# Substitutions in a minibinder against protein-L-isoaspartate O-methyltransferase

The binder covers a surface of a gammaproteobacterial protein-L-isoaspartate O-methyltransferase where an accessible strand, several loops and the face of a helix come together. All structures here are generated by a model, and the effects on binding are predicted by scoring them, not measured.

Target sequence: MKDPATRLIEQIRLDFEATADTTGLQSLAPEVEAALTRVPRHHFVPARQQSQAWDNTALPIGHQQTISQPFVVALMTQLLNLSPKARVLEVGTGCGYQTAILAELAREVFTIEVIPELAESARERLRTLGYDNVHTRVGDGHAGWPEEAPFDAIIVTAGAPRIPASLEEQLRPNGRMVIPVNSDWQSQDLVVATRNESGELDCQRVLAVRFVPLVGKKS

Starting binder, 64 residues: VRYFVVDLEKFGRFFIFQGEPEFKRAYIETKDGKITEVSISEANNPAFLLRKGAVRVYYEEPDN

Modelled complex:
């Protein structure tokens, strides 16, 4: 008899194996698996969705947003290649689940959400669960968080027409960004961008995806 | 009836949705041309698609 969290981890391992040739990642990393085990996903899922909390699927969280599919959370986290000393910017806090996974792996997480109600509920949830290394802000994700820049890693959980210039500027040399970037259809490529020694971004397309669009505040 | 069609070989074998748009149902096509209804969640699962030998996914779009 296996608990739902153990079953979910097994499914994620299979998804990593199935996508290895596409992503270049041969298996789920032990440190990412440990973070997935520690973070109580069901605390991030609304009451009406609790029966699906450990399904390997995205779920609605209100405001036309979703808690991401656990495989996608694991994949994007692993692509960042975090060290325990990393300072990470997350654009798109949502319910705070991805934020909590990052907080298990990094020194500090700075997270931005444009929707005030989502930002406040995520802040309270993360504080209640004891993630003292998380800093939340309501704001325009395109602008990043210049007061705390530079960041070792940047993760964006919404699709953008191009990598925002402010986020590129806030990435430390040799830092990594994981971001869905619009392609020529109604889809995005999940992109891993690394800032090289000359300050240029080297980009690698990893997987075809479709996320909600990255929106900013407007007058 | 309109379908959003994903050719899995063109997209490098996989295409992952994160909540948009809301599809009514999904189908997979295998190499032999057989088409089978699957859940949206199954269509969005790399290990499932690989195990079934899917080459194409059809997502039925919602009515206007």
């Amino acid at each position: 008899m296996k608990d739902p969290a153990t079953r979910l981890i097994e499914q994620i391992r299979l998804d990593f194996e199935a996508t290895a040739d596409t992503t270049g990642l041969q298996s789920l990393a032990p440190e990412v698996e440990a973070a997935l085990t520690r973070v109580p996903r069901h605390h991030f899922v609304p009451a009406r969705q609790q029966s699906q909390a450990w399904d390997n699927t995205a779920l609605p969280i209100g405001h036309q947003q979703t808690i991401s599919q656990p495989f996608v959370v694991a994949l994007m986290t692993q692509l960042l290649n975090l060290s325990p000393k990393a300072r990470v910017l997350e654009v798109g806090t949502g319910c705070g689940y991805q934020t909590a996974i990052l907080a298990e792996l990094a020194r500090e997480v700075f997270t931005i959400e444009v929707i005030p109600e989502l930002a406040e509920s995520a802040r309270e949830r993360l504080r209640t669960l004891g993630y003292d290394n998380v800093h939340t802000r309501v704001g325009d994700g395109h602008a990043g968080w210049p007061e705390e820049a530079p960041f070792d890693a940047i993760i964006v959980t919404a699709g953008a027409p191009r990598i925002p210039a402010s986020l590129e500027e806030q990435l430390r040399p040799n830092g990594r960004m994981v971001i869905p970037v619009n392609s020529d259809w109604q889809s995005q490529d999940l992109v891993v961008a690394t800032r090289n020694e000359s300050g240029e971004l080297d980009c690698q397309r990893v997987l075809a995806v479709r996320f909600v669009p990255l929106v900013g505040k407007k007058s | 009836v309109r379908y959003f069609v994903v050719d899995l070989e063109k997209f490098g074998r996989f295409f992952i949705f994160q909540g948009e748009p809301e599809f009514k149902r999904a189908y997979i096509e295998t190499k032999d041309g057989k088409i089978t209804e699957v859940s949206i969640s199954e269509a969005n699962n790399p290990a499932f698609l690989l195990r079934k030998g899917a080459v194409r996914v059809y997502y039925e779009e919602p009515d206007n």

The binder's second strand, F15 to F17, lies along target residues L207 to R210, with I16 forming backbone hydrogen bonds to A208 and R210. Just past this strand, binder Q18 sits among target S68, Q69, V72 and F211. The binder's second helix places P46, A47 and L50 against the target helix that carries L14, D15, A18 and T19. Each trial modifies the best design so far, called the template, and is compared with it.

## 1. F14L, F17A and A47Y

The variant carrying F14L, F17A and A47Y is far inferior by the score. In the template, loop residue F14 rests on target A18 and T19, F17 on target R210, and A47 on target L14 and D15. The variant cannot be placed reliably, so lost aromatic packing and crowding by tyrosine are only possible explanations.

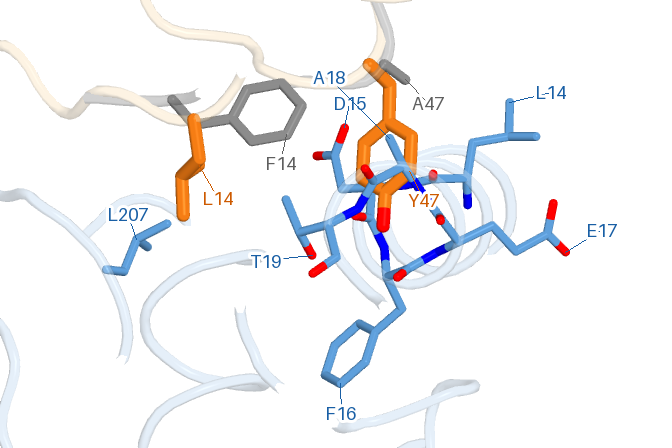
F14L and A47Y are overlaid on the template's pose near target L14, D15, A18 and T19, with old side chains gray, new ones orange and target residues blue. In every panel, a dashed line is a polar contact in that particular model; the text counts only contacts that most of the models share.

## 2. G12L, N44W and A47Q

Together, G12L, N44W and A47Q give a markedly inferior design. The original binder residues hydrogen-bond through their backbones to target T22, Q69 and D15, respectively. Larger side chains may obstruct such close approaches, but no dependable pose is available to test this idea.

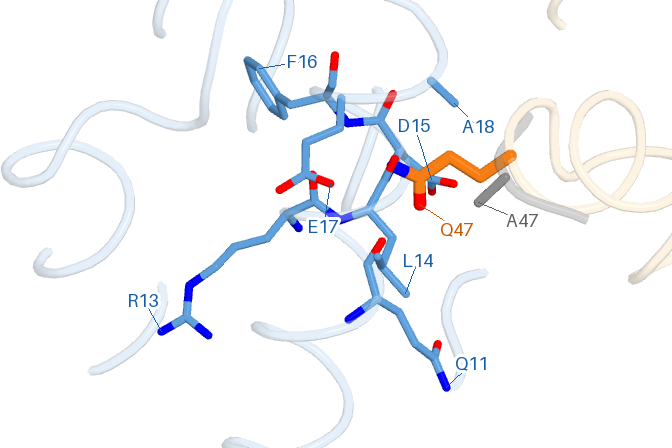
A47Q is overlaid on the template's pose beside target Q11, L14, D15 and A18.

## 3. E22L

The loop substitution E22L is inferior by the score. Neither glutamate nor leucine contacts the target consistently. Binder N44 loses a hydrogen bond to target Q69, but the contacts offer no direct explanation at the substituted site.

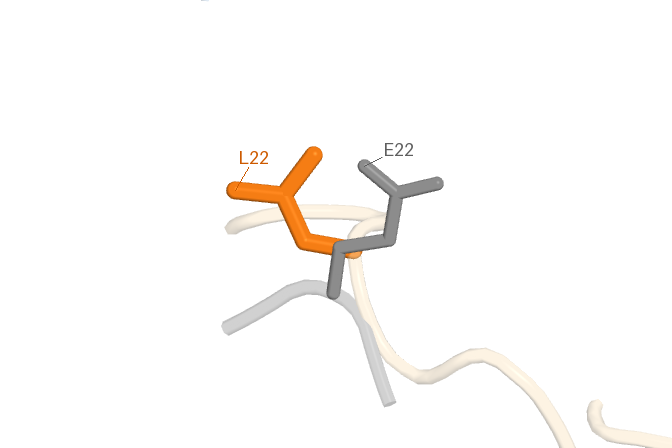
Binder E22L is shown with no target residue near enough to draw.

## 4. Q18M, P21S and N44Q

Combining Q18M, P21S and N44Q yields an inferior variant. Binder M18 still touches target V72 and F211, but loses contact with S68 and cannot donate glutamine's hydrogen bond to the Q69 backbone. Binder Q44, in the first helix, holds target Q69 through its backbone alone, and P21S removes a marginal contact with target R210. Lost polar interactions are a plausible cause, although the substitutions are not separated.

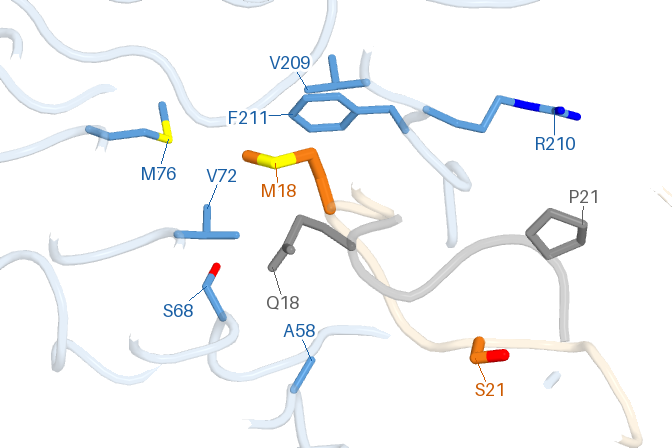
Q18M and P21S appear with target S68, V72, R210 and F211.

## 5. F11M, G12Y and F17D

With F11M, G12Y and F17D, the design is greatly inferior by the score. In the template, loop residues F11 and G12 meet target A208 and T22, respectively, while F17 lies against target R210. The variant's placement is uncertain. Replacing a flexible glycine could distort the loop, but no single substitution can be blamed.

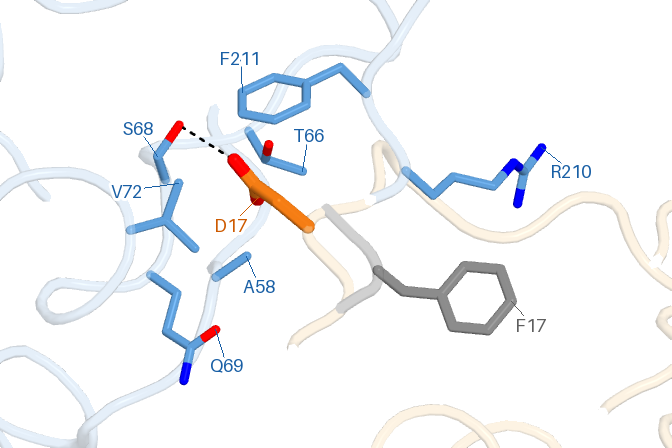
F17D is shown with target T66, S68, R210 and F211.

## 6. Q18W

Q18W alone is far inferior to the template. The indole reaches target M76 and T157 and hydrogen-bonds to the T157 backbone, while the bond to the Q69 backbone disappears. Elsewhere, contacts are both gained and lost, with binder F14 leaving target A18. Tryptophan may be too bulky to fit without disturbing the interface, and its added contacts do not compensate.

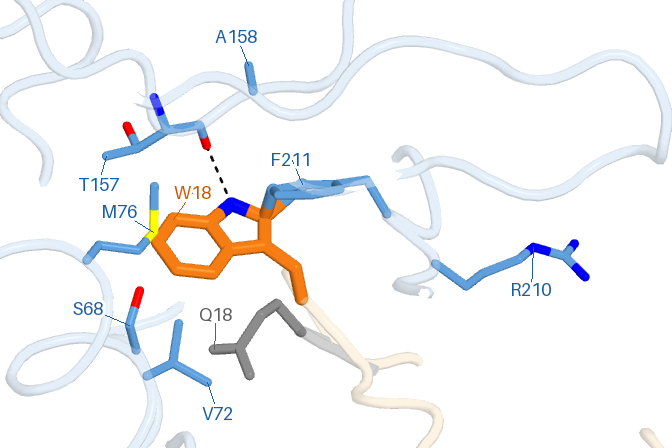
Q18W is shown among target S68, V72, M76, T157 and F211.

## 7. E20P

E20P is about equivalent by the score and is not retained. The loop glutamate only grazes target Q64, R210 and V212, whereas proline settles against Q64, T66 and V212. Losses elsewhere may offset this packing: binder Q18 leaves target S68, and binder N44 gives up a hydrogen bond to target Q69.

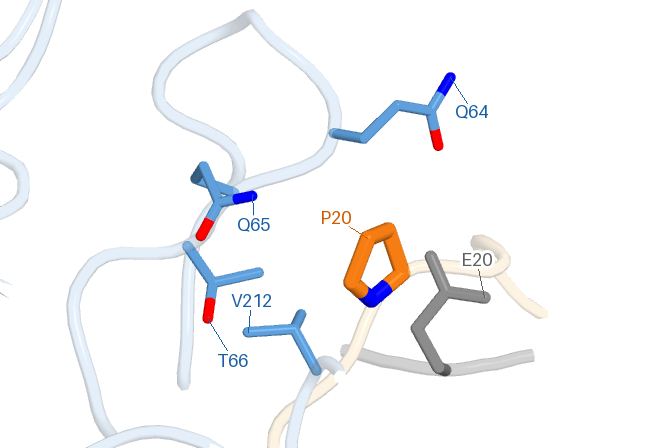
E20P appears beside target Q64, Q65, T66 and V212.

## 8. F14E, F17L and A47S

The combination of F14E, F17L and A47S is much inferior. No reliable complex emerges to compare with the template, where these positions meet the target helix and R210. A glutamate may be poorly suited to the small, uncharged target residues A18 and T19, though the other substitutions could also contribute.

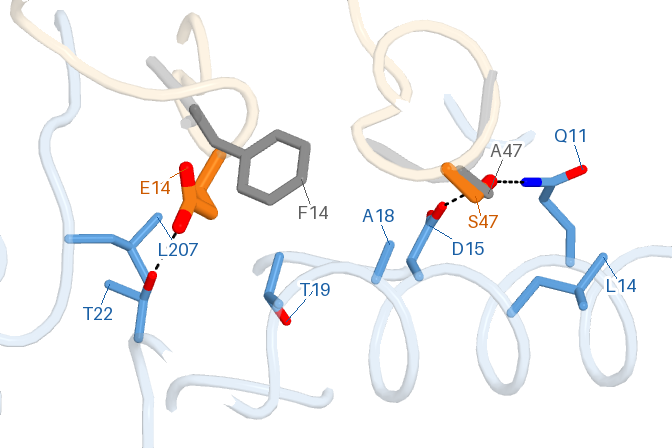
F14E and A47S are shown with target L14, D15, A18 and T19.

## 9. F15E, G19T and A47W

F15E, G19T and A47W produce a design that is far inferior by the score. Template F15 spreads across target S187 and A208 to R210, G19 skims target T66, and A47 lies close to the target helix. Exchanging an aromatic ring for a charge and enlarging the small residues could each be disruptive, but the variant's pose is unresolved.

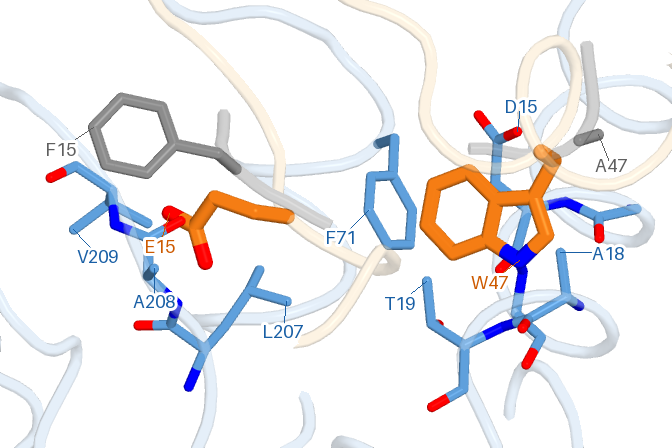
F15E and A47W are overlaid on the template's pose near target L14, D15, A208 and V209.

## 10. Q18N

Q18N is superior by the score, and this variant becomes the template. Asparagine, shorter by one methylene, preserves the packing against target S68, V72 and F211 and the hydrogen bonds to the Q69 and R210 backbones. It also adds a hydrogen bond to S68, suggesting a better positioned amide. Binder E20 gains contact with target P60. Binder N44 again loses a bond to target Q69, so that loss alone is unlikely to explain the earlier setbacks.

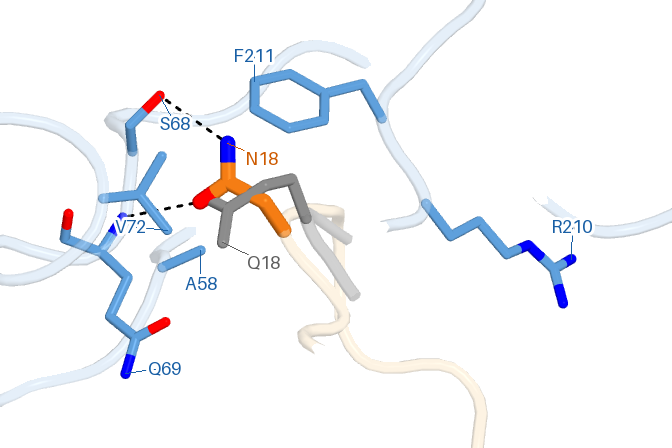
Q18N is shown among target S68, Q69, V72, R210 and F211.

## 11. L50K

Against the new template, L50K is inferior. Leucine and lysine both reach from the second helix to target A18, so the contacts do not account for the difference. A nonpolar side chain may simply be a better partner for the alanine methyl group.

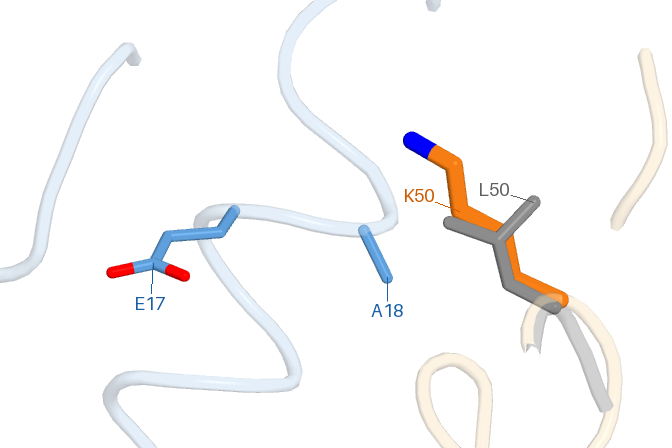
L50K appears next to target E17 and A18.

## 12. N18S

By the score, N18S is greatly inferior. Serine keeps the hydrogen bonds to target S68 and the R210 backbone and still touches F211, but loses the Q69 backbone bond and the packing against S68 and V72. Bonding to S68 therefore seems insufficient when the side chain is too short to fill the site.

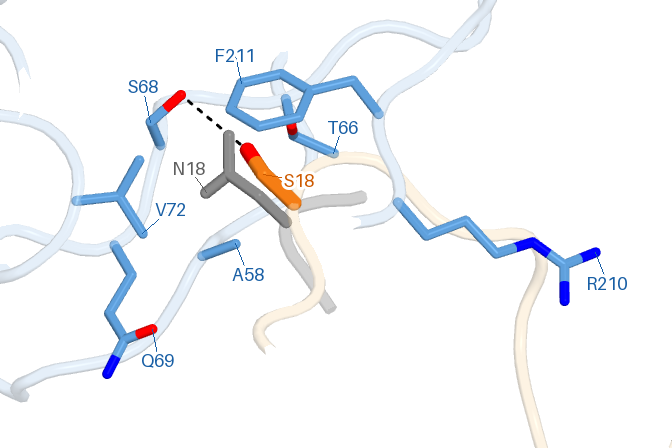
N18S is shown with target S68, Q69, V72 and F211.

## 13. F15Y, N18M and A47L

Introducing F15Y, N18M and A47L makes the design far inferior. The substitutions add a hydroxyl beside the target strand, remove the amide that bonds to target S68 and Q69, and enlarge the residue facing target L14. Without a trustworthy pose, their individual effects remain unclear.

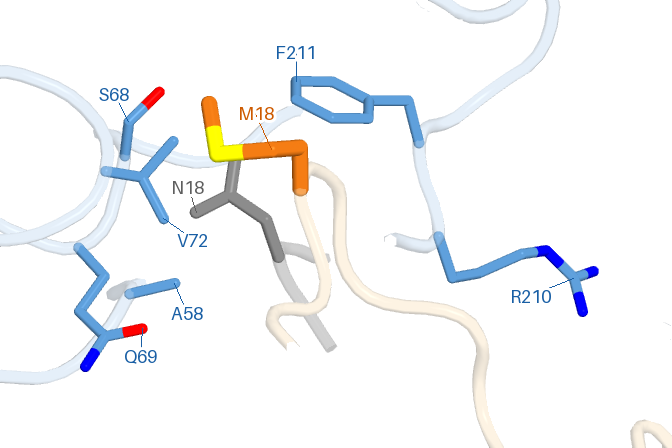
N18M appears with target S68, Q69, V72, R210 and F211.

## 14. F4L, N18V and V55T

The variant with F4L, N18V and V55T is markedly inferior by the score. F4L, in the first strand, removes contact with target Q186. Binder V18 lies against target V72, V209 and F211 but cannot make the side-chain hydrogen bonds to S68 and Q69. Binder position 55, in the fifth strand, has no persistent target contact before or after.

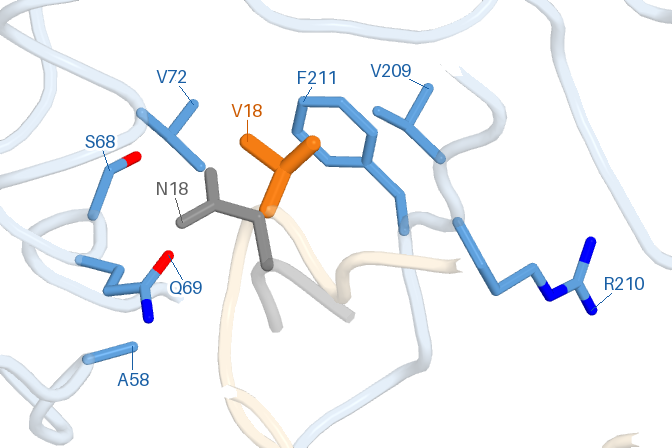
N18V is shown among target S68, Q69, V72, V209 and F211.

## 15. N18V

On its own, N18V is also far inferior, so a large decline does not require F4L or V55T. Valine touches only target V72 and V209, and even the backbone bond to R210 is absent. Binder F4 also leaves target Q186. Hydrophobic packing apparently cannot replace the amide's hydrogen bonds.

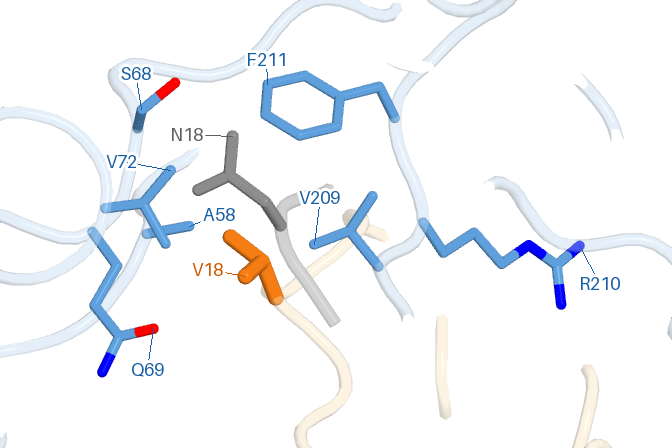
N18V appears beside target S68, Q69, V72, V209 and R210.

## 16. F17D, E20P and N45Q

F17D, E20P and N45Q together are far superior by the score, and all are carried forward. Binder D17 replaces aromatic packing against target R210 with a salt bridge. Binder P20 trades contact with target P60 for Q64, T66 and V212, and its backbone hydrogen-bonds to R210. Binder loop residue Q45 rests on target N56, which asparagine only brushes.

Elsewhere, binder R13 forms a salt bridge with target D189, although it also approaches the like-charged R205. Binder F14 leaves target A18 and gains a backbone bond to A208. Charge pairing and a stiffer loop may cooperate, but credit cannot be assigned: E20P alone is neutral on the earlier template, and F17D also occurs in the far inferior variant of trial 5.

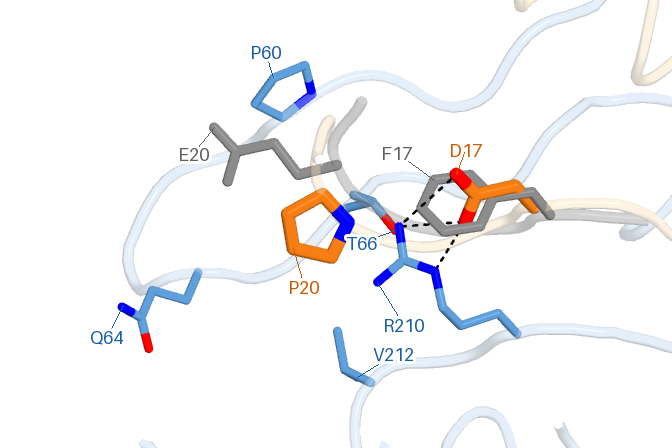
E20P and F17D are shown with target P60, Q64, T66, R210 and V212.

## The resulting design and the target's preferences

The best design carries F17D, Q18N, E20P and N45Q. It is far superior to the starting binder by the score, and its interface is predicted with confidence.

Final sequence: VRYFVVDLEKFGRFFIDNGPPEFKRAYIETKDGKITEVSISEANQPAFLLRKGAVRVYYEEPDN

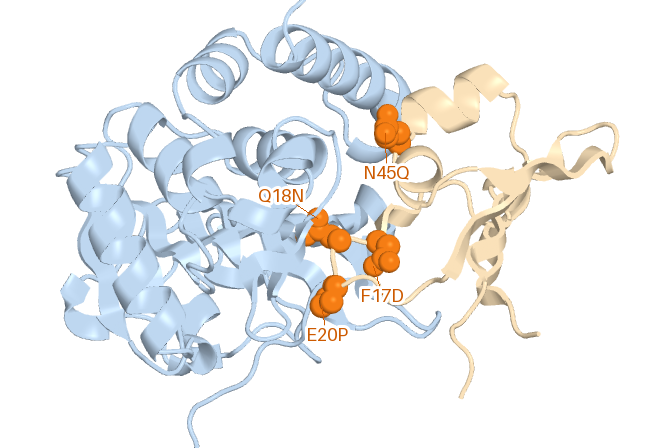
The final complex is shown with the target pale blue, the binder pale orange and the side chains that differ from the start as orange spheres.

The predictions favor a binder strand that pairs its backbone with target A208 and R210, supported by hydrophobic side chains at binder positions 15 and 16. The clearest preference is for asparagine at binder position 18, which bonds to target S68 and Q69 while fitting against V72 and F211. Glutamine is less favored there, and serine, valine and tryptophan are best avoided. Binder D17 facing target R210, P20 against the target loops and Q45 beside target N56 are favored as a set.

Against the target helix, the predictions prefer leucine to lysine at binder position 50. They also suggest keeping binder F14 aromatic and G12 and A47 small. Every variant that alters these residues lacks a reliable pose, although each also carries other substitutions, so these preferences remain tentative.